# Antibody variants against a ricin B lectin domain-containing protein

Target, a ricin B lectin domain-containing protein from Streptomycetaceae (possibly a single domain): MTTAAAAGTTDDTETQPPYAVEDFGYPDAEGILKEKGIVLRRGDGHITLTDCSAPHQIQVWTLQNTEGRYCFRVTGKTGYLSLEVNRVHAIRTDDRAVRASLTTDGKTTTVDVPKDDYKPVGEGDQKDPRPAVLVELKVTG

Starting antibody Fv, numbered sequentially along each chain: VH: QVQLVQSGAEVKKPGASVKVSCKAFGYTFTSYSIHWVRQAPGQGLEWVGWIIPETGDTRYAQKFQGRVTMTRDTSISTAYMELSRLRSDDTAVYYCARGIQLTFLYLDSWGQGTMVTVSS VL: DIQMTQSPSSVSASVGDRVTIACQASQYLNKWLNWYQQRPGKAPQLLIYKASTLQSGVPSRFSGSGSGTDFTLTINSLQPEDFATYYCQQLASLNYTFGGGTKLEIK

Predicted complex (target, then binder):
């Protein structure tokens, strides 16, 4: 199954495996917002918020909370998560490559972060530091 | 050439406060974080905290929470660290250091250090 | 906080020797670890970042390796200027911590 296919390719009686829900509301998103201050919207279940002391593959560094970051576990080879993290200033990766979508001054752009690397973004961008909102994480390798 | 120049040595009594300055030269002050690290005589390095000069946001090591205040004046490219309710075990050299990227990580340029001596 | 343990606390060696210094973290760091060199009476200087990347101007006789929780700094063919104290520093959290240091002395 390819990611983000909203096409009606599954409305016929085909011999494909049963269509699984690959994009759903993040479980307990309201409780997480209240307790952790992060907006988690939709995803495929392969990128999940986790404690930074637990195994994780993505860190989002932010000025929006006192802990200074949010950590995400990646299960599987792909993953998608729609979210909102204000004042993001770096994205770090372990053994997964990630594409991040960021909104700066009303424009959405993407940043590719290779495996075992990081990218300064938003207020962390040394050439043009501006507040940015992280709106999507996508596993790309 | 990147340079961080710190204020001179201080001698204080227990219970007092000290404020150390760190003036930055040779780079855009608001594009890099400033960290404070101390070293007691004959001992190792201990991270005290950081400040983001652009926003004034700070983070302090738990040990110093409630006793340290970090500030800056972007018009003169200067960071400050104030430590209150001083104790004899606060006697140390206090370094400022630049984080290679805003709010980060690689302390690639260090000030010369400021000796703070706390004695009765 | 992440605890950093360096070993040995000191080592004696001769010019020309190869020395390895260890740093162990209480939590997973991936490759997010720095090494600093501090010569007597001087401020520390960045030597290696991201576990294995040499800072500009650092001689190639220095190398770093490791990931996860176990890291090493290796100095091949020691020179007189290498006798100093070496510190690791974790970068995995915003509450940065240093190892206790390893003093490298002339034998």
């Amino acid at each position: 199954m390819t990611t983000a296919a909203a096409a009606g390719t599954t409305d016929d009686t085909e011999t494909q495996p049963p269509y699984a829900v690959e994009d759903f509301g993040y479980p307990d998103a309201e409780g997480i917002l209240k307790e952790k201050g992060i907006v988690l919207r939709r995803g495929d279940g392969h990128i999940t918020l986790t404690d930074c002391s637990a195994p994780h593959q993505i860190q989002v560094w932010t000025l929006q909370n006192t802990e200074g970051r949010y950590c995400f576990r990646v299960t599987g080879k792909t993953g998608y998560l729609s979210l909102e993290v204000n004042r993001v200033h770096a994205i770090r990766t372990d053994d997964r490559a990630v594409r991040a979508s960021l909104t700066t001054d009303g424009k959405t752009t993407t940043v590719d972060v290779p495996k075992d690397d990081y990218k300064p973004v938003g207020e962390g961008d040394q050439k043009d530091p501006r507040p940015a909102v992280l709106v999507e994480l996508k596993v790309t390798g | 050439q990147v340079q961080l120049v710190q204020s001179g040595a201080e001698v204080k009594k227990p219970g007092a406060s000290v404020k150390v300055s760190c003036k930055a030269f040779g780079y855009t002050f608001t594009s890099y974080s400033i960290h404070w690290v101390r070293q007691a005589p004959g001992q190792g390095l201990e991270w005290v905290g950081w400040i983001i000069p652009e926003t004034g946001d700070t983070r302090y090591a738990q040990k110093f929470q409630g006793r340290v205040t970090m500030t800056r004046d972007t018009s003169i490219s200067t960071a400050y660290m104030e430590l209150s309710r001083l104790r004899s075990d606060d006697t140390a050299v206090y370094y400022c250091a630049r984080g290679i990227q805003l709010t980060f990580l690689y302390l690639d340029s260090w000030g010369q250090g400021t000796m703070v001596t706390v004695s009765s | 906080d992440i605890q950093m343990t360096q070993s040995p606390s000191s080592v004696s060696a001769s010019v020309g020797d190869r020395v390895t210094i260890a740093c162990q973290a209480s939590q997973y760091l991936n490759k997010w670890l720095n090494w600093y060199q501090q010569r007597p009476g001087k401020a520390p200087q960045l030597l290696i970042y991201k576990a294995s990347t040499l800072q500009s101007g650092v001689p190639s006789r220095f190398s770093g390796s490791g990931s996860g929780t176990d890291f090493t700094l290796t100095i091949n063919s020691l020179q007189p200027e290498d006798f100093a104290t070496y510190y690791c520093q974790q970068l995995a959290s915003l509450n940065y911590t240093f190892g206790g240091g390893t003093k490298l002395e002339i034998k």

All structures and changes in binding were computed, not measured.

## 1. Heavy F104N and light W32E

Heavy F104N in CDR-H3, combined with light W32E in CDR-L1, was predicted to diminish binding. Heavy Phe104 had rested against target Trp61, and light Trp32 against target Arg92, Asp117 and Tyr118. The variant could not be placed reliably. Loss of aromatic surface was a plausible cause, though neither replacement could be singled out. The starting design remained the reference.

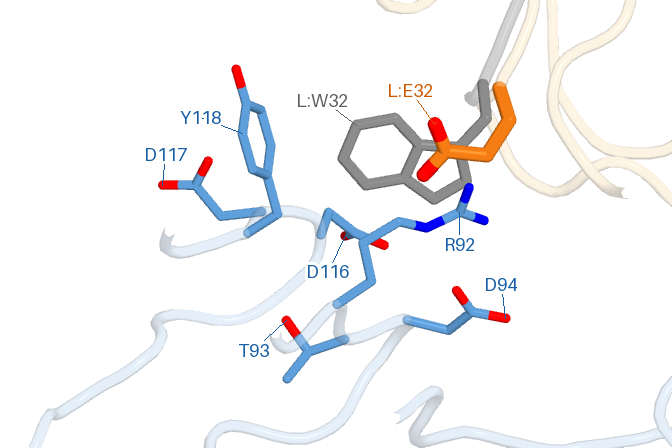
Light W32E, overlaid on the earlier pose near target Arg92, Asp117 and Tyr118, with the old side chain gray, the new one orange and target residues blue. Each close-up shows one of several predicted models, with close polar atoms joined by dashes; the text follows the consensus of the predictions, so the two can differ.

## 2. Heavy Q101R

With heavy Q101R in CDR-H3, predicted affinity rose. The glutamine had lain against target Tyr118 and Pro120, whereas the arginine hydrogen-bonded to the backbone of target Glu123 and met Pro129. Heavy Leu102 also took over from heavy Ile52 against target Leu63. Arginine's reach and hydrogen-bond donors may have suited this acidic loop. The variant became the reference.

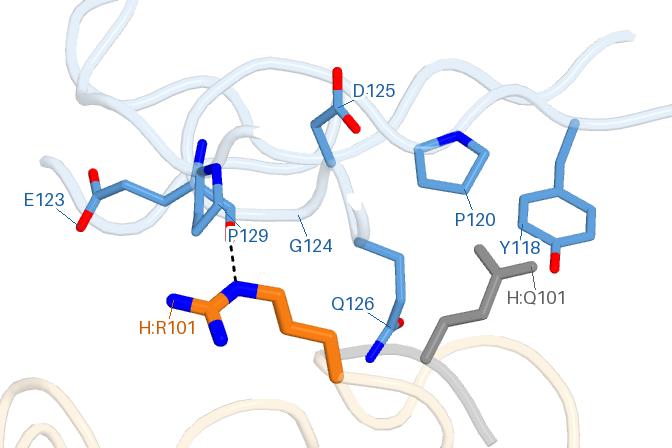
Heavy Q101R among target Tyr118, Pro120, Glu123 and Pro129.

## 3. Heavy F104Y and light W32R

Pairing heavy F104Y with light W32R gave a large predicted loss. The original rings had covered target Trp61 and target Arg92 and Asp117, respectively, and no dependable pose emerged for their successors. An arginine beside target Arg92 could have been repelled, but this step did not separate the replacements. Both were dropped.

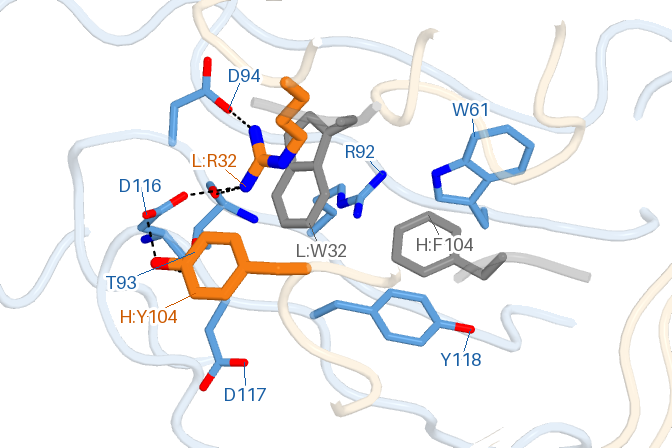
Light W32R and heavy F104Y with target Trp61, Arg92, Asp117 and Tyr118.

## 4. Heavy Y32A

Heavy Y32A in CDR-H1 was predicted to be deleterious and was not kept. The tyrosine had only grazed target Gln126, and alanine made no lasting contact. However, heavy Arg101 lost its hold on target Glu123 and Pro129, and heavy Leu102 left target Leu63, suggesting that the ring helped position CDR-H3.

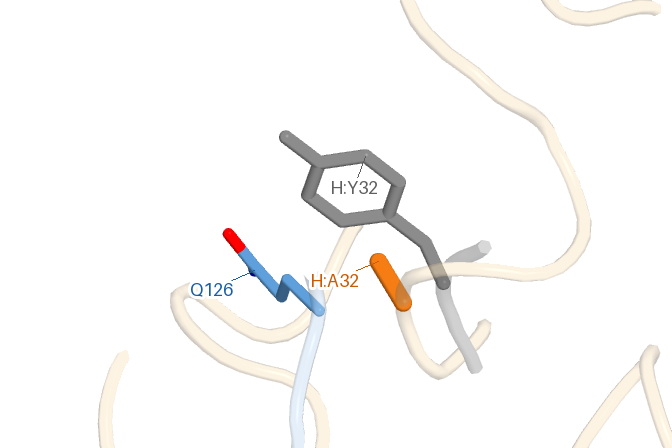
Heavy Y32A beside target Gln126.

## 5. Light N30D

Light N30D in CDR-L1 was expected to make a much weaker binder, so the reference stood. The asparagine had lain against target Asp94 and hydrogen-bonded to it. Aspartate is similar in shape but exchanges a hydrogen-bond donor for a negative charge. Although the variant's pose was uncertain, repulsion from target Asp94 and nearby Asp116 was a likely explanation.

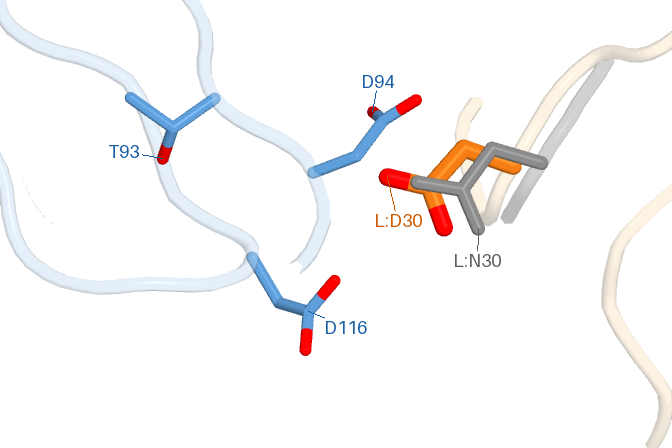
Light N30D, overlaid on the earlier pose near target Thr93, Asp94 and Asp116.

## 6. Heavy D57V/R101Q

Heavy D57V/R101Q, which altered CDR-H2 and reversed step 2, was predicted to be neutral. Heavy Asp57 had formed a salt bridge with target Arg87 while sitting near the like-charged Glu123; valine merely brushed these residues and Leu63. Heavy Gln101 returned to target Tyr118, and heavy Glu54 and Thr55 settled against target Pro129. The valine may therefore have offset the loss of arginine, but it was never examined alone. The reference was unchanged.

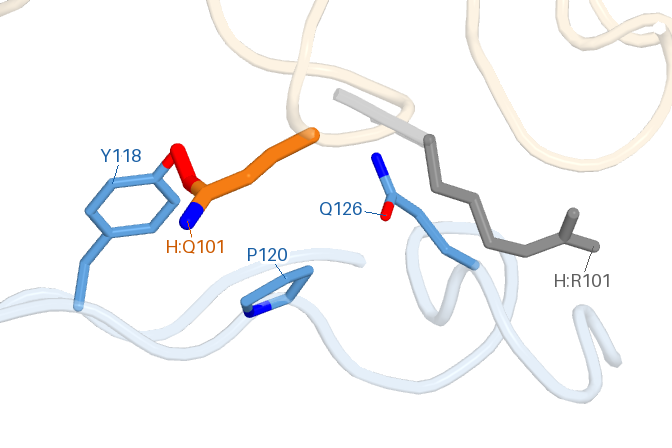
Heavy R101Q near target Tyr118, Pro120 and Gln126, with the old binder overlaid on the new pose.

## 7. Heavy E54V

On introducing heavy E54V in CDR-H2, predicted affinity fell. The glutamate had made glancing contact with target Pro129, and valine found no steady partner. Heavy Arg101 shifted from target Glu123 and Pro129 to Tyr118 and Pro120, so the cost may have been indirect. A new hydrogen bond from heavy Tyr32 to target Gln126 apparently did not compensate, and glutamate was retained.

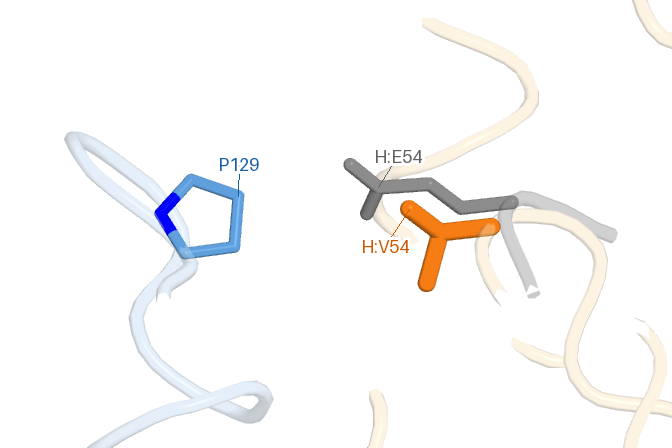
Heavy E54V beside target Pro129.

## 8. Heavy R59L/F104D

Heavy R59L/F104D, spanning CDR-H2 and CDR-H3, was predicted to diminish binding greatly and was discarded. Heavy Arg59 had hydrogen-bonded to the backbone of target Asn65, which a leucine side chain cannot do. Nor could aspartate supply the broad face that heavy Phe104 had presented to target Trp61. The new complex could not be modelled with confidence, and either replacement might have dominated.

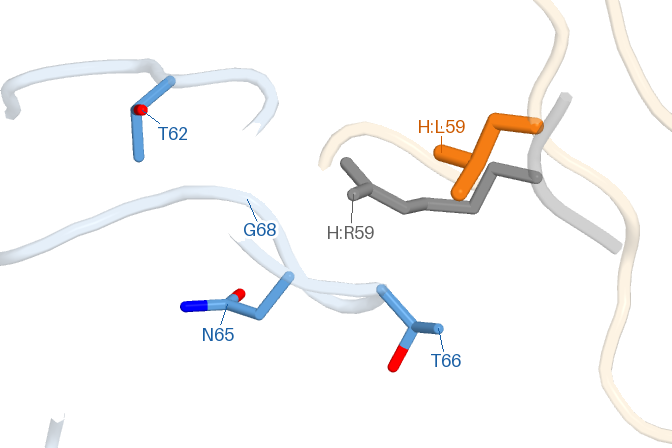
Heavy R59L near target Thr62, Asn65, Thr66 and Gly68.

## 9. Heavy E54I

Heavy E54I brought a predicted loss and was not adopted. Like glutamate, isoleucine only skimmed target Pro129. Heavy Arg101 again let go of target Glu123 and Pro129, and the backbone of heavy Ser31 lost its hydrogen bond to target Gln126. Both branched hydrophobic replacements at this position thus seemed to unsettle neighboring contacts.

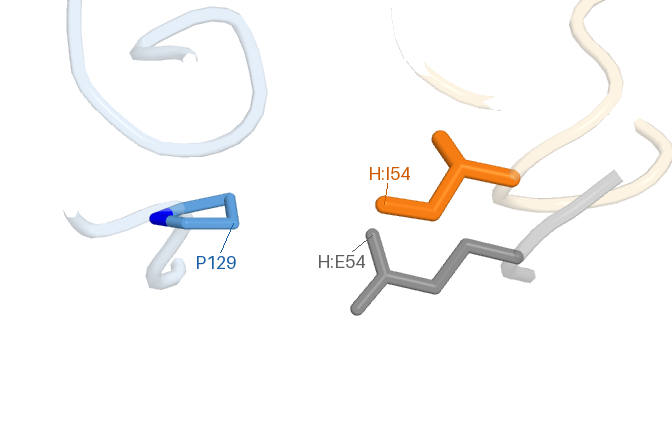
Heavy E54I beside target Pro129.

## 10. Light L91A/N95L

Light L91A/N95L in CDR-L3 was predicted to boost binding greatly, and the variant became the reference. Light residue 91 kept its backbone hydrogen bond to target Arg92, while light residue 95 had no persistent target contact before or after. Heavy Asp57 no longer lay close to target Glu123, but the contacts hardly explained so large an effect. The loop may have fitted better within the antibody, though neither replacement could be credited alone.

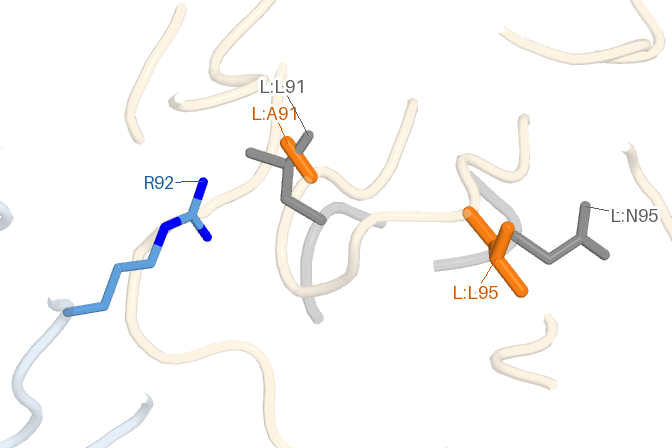
Light L91A/N95L with target Arg92.

## 11. Heavy L105N

Heavy L105N in CDR-H3 was predicted to be strongly deleterious. Leucine had pressed against the ring of target Tyr118, whereas asparagine only just reached target Arg92. Since the two side chains are broadly alike in shape, the loss of nonpolar contact was the probable cause. Leucine stayed.

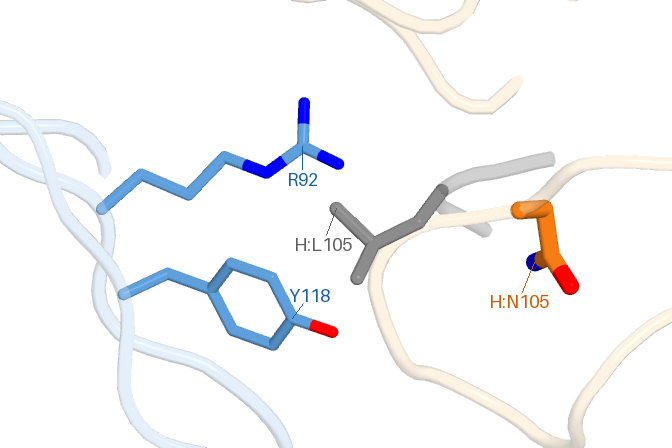
Heavy L105N near target Arg92 and Tyr118.

## 12. Heavy F104R

With heavy F104R, predicted affinity fell steeply, and the reference was kept. Phenylalanine had nestled against target Trp61 and His89, but arginine lay against target Tyr118, leaving Trp61 to heavy Leu105. Hydrogen bonds from the heavy Leu102 backbone to target His89 and from light Asn30 to target Asp116 also disappeared. A flexible, charged side chain appeared ill suited to this aromatic patch.

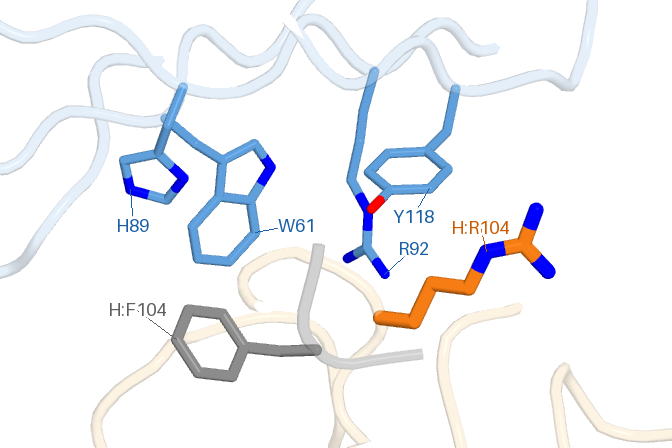
Heavy F104R among target Trp61, His89, Arg92 and Tyr118.

## 13. Heavy F104Y

Heavy F104Y on its own left predicted affinity about the same and was not carried forward. Tyrosine preserved the contact with target Trp61, though not with His89, suggesting that the aromatic ring was what mattered. This pointed to light W32R as the main liability in step 3, although the reference had since changed.

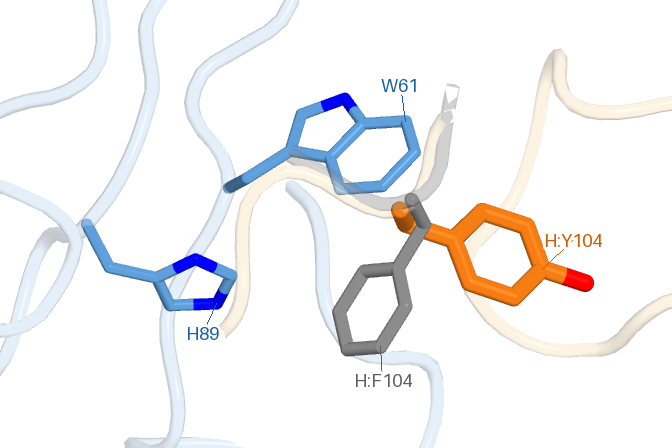
Heavy F104Y beside target Trp61 and His89.

## 14. Light L94T

Light L94T in CDR-L3 gave a predicted gain and entered the reference. Leucine had touched target Trp61 and Gly68, and threonine kept only Trp61. Neighboring light Ser93 now met target Arg69, perhaps because the smaller residue let the loop settle. The gain came even though heavy Arg59 lost a hydrogen bond to the backbone of target Thr66 and heavy Asp57 again approached target Glu123.

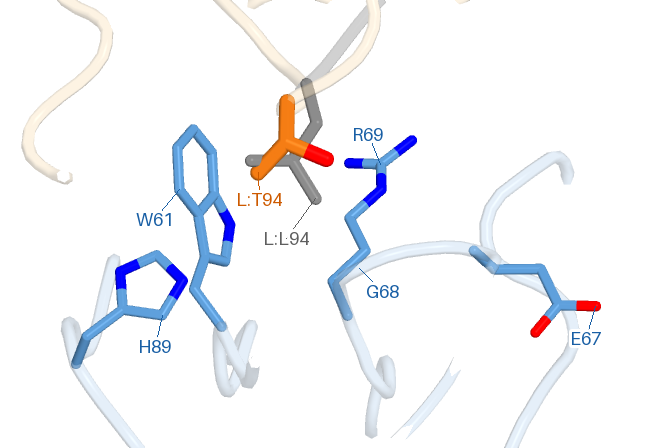
Light L94T near target Trp61, Gly68 and Arg69.

## 15. Heavy R101H

The heavy R101H variant was expected to be a far weaker binder and was set aside. In the reference, arginine lay against target Pro129 while its backbone hydrogen-bonded to target Gln126. Histidine instead contacted target Pro120 and His89, hydrogen-bonding to the latter's backbone. Heavy Leu102 parted from target Leu63, and light Ser93 from target Arg69, so the shorter side chain may have drawn the antibody into a less favorable position.

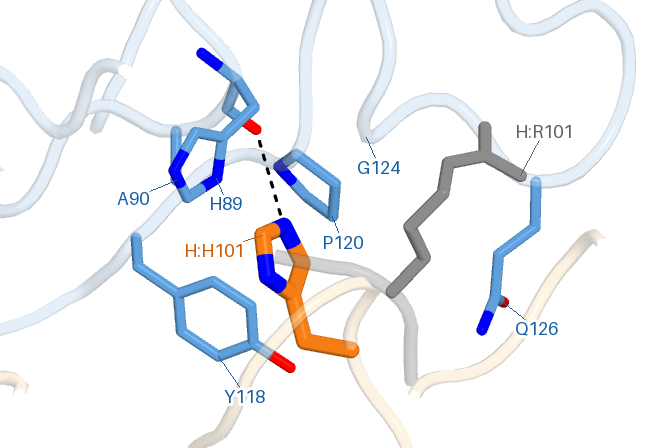
Heavy R101H near target His89, Pro120 and Gln126, with the old binder overlaid on the new pose.

## 16. Light K31N

Light K31N in CDR-L1 was predicted to diminish binding. Lysine had hydrogen-bonded to the backbone of target Asp116, whereas asparagine made no stable contact, and light Ser93 slipped from target Arg69. Lysine's length and positive charge probably suited this acidic region, and it was retained.

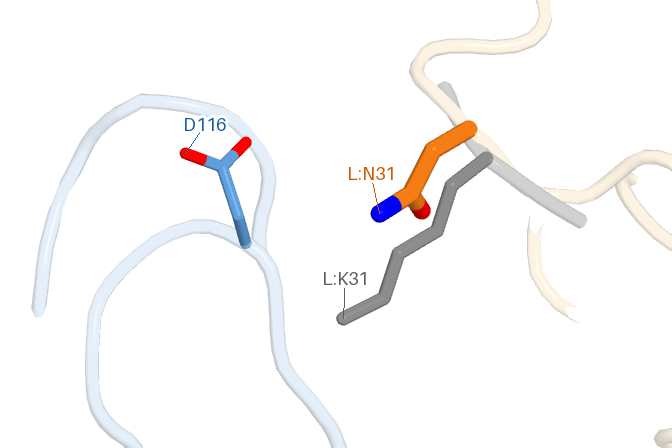
Light K31N beside target Asp116.

## The final design and the target's preferences

The best design was that of step 14, carrying heavy Q101R and light L91A/L94T/N95L. Its interface was modelled with confidence, and it was expected to be a much stronger binder than the starting antibody.

Final sequences: VH: QVQLVQSGAEVKKPGASVKVSCKAFGYTFTSYSIHWVRQAPGQGLEWVGWIIPETGDTRYAQKFQGRVTMTRDTSISTAYMELSRLRSDDTAVYYCARGIRLTFLYLDSWGQGTMVTVSS VL: DIQMTQSPSSVSASVGDRVTIACQASQYLNKWLNWYQQRPGKAPQLLIYKASTLQSGVPSRFSGSGSGTDFTLTINSLQPEDFATYYCQQAASTLYTFGGGTKLEIK

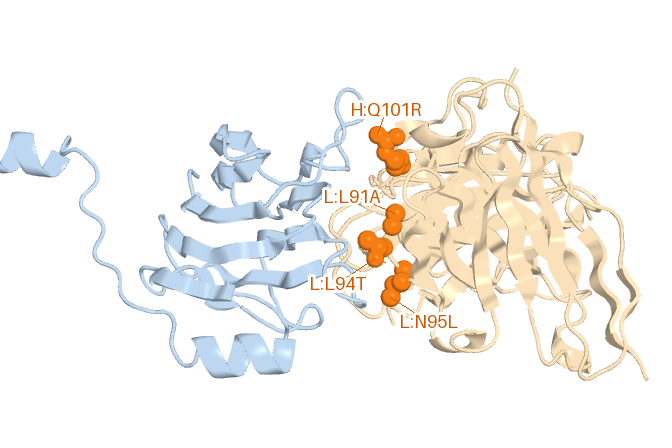
The final complex, with the target pale blue, the binder pale orange and side chains that differ from the start as orange spheres.

In CDR-H3, the predictions favored phenylalanine or tyrosine at heavy position 104 against target Trp61, nonpolar leucine at heavy 105 against target Tyr118, and a long arginine at heavy 101 toward target Pro129. In CDR-L1, they favored the hydrogen-bond donors Asn30 and Lys31 facing target Asp94 and Asp116 and, on evidence from paired replacements, light Trp32 over target Arg92. CDR-L3 bonded to target Arg69 and Arg92 through its backbone and fared best with the compact light Thr94 and the light Ala91 and Leu95 pair.

The predictions disfavored negative charge at light position 30, charged residues at heavy 104, a polar amide at heavy 105 and histidine at heavy 101. They also argued against trimming heavy Tyr32 or giving heavy position 54 a branched hydrophobic side chain, since both positions seemed to support the interface despite little direct contact.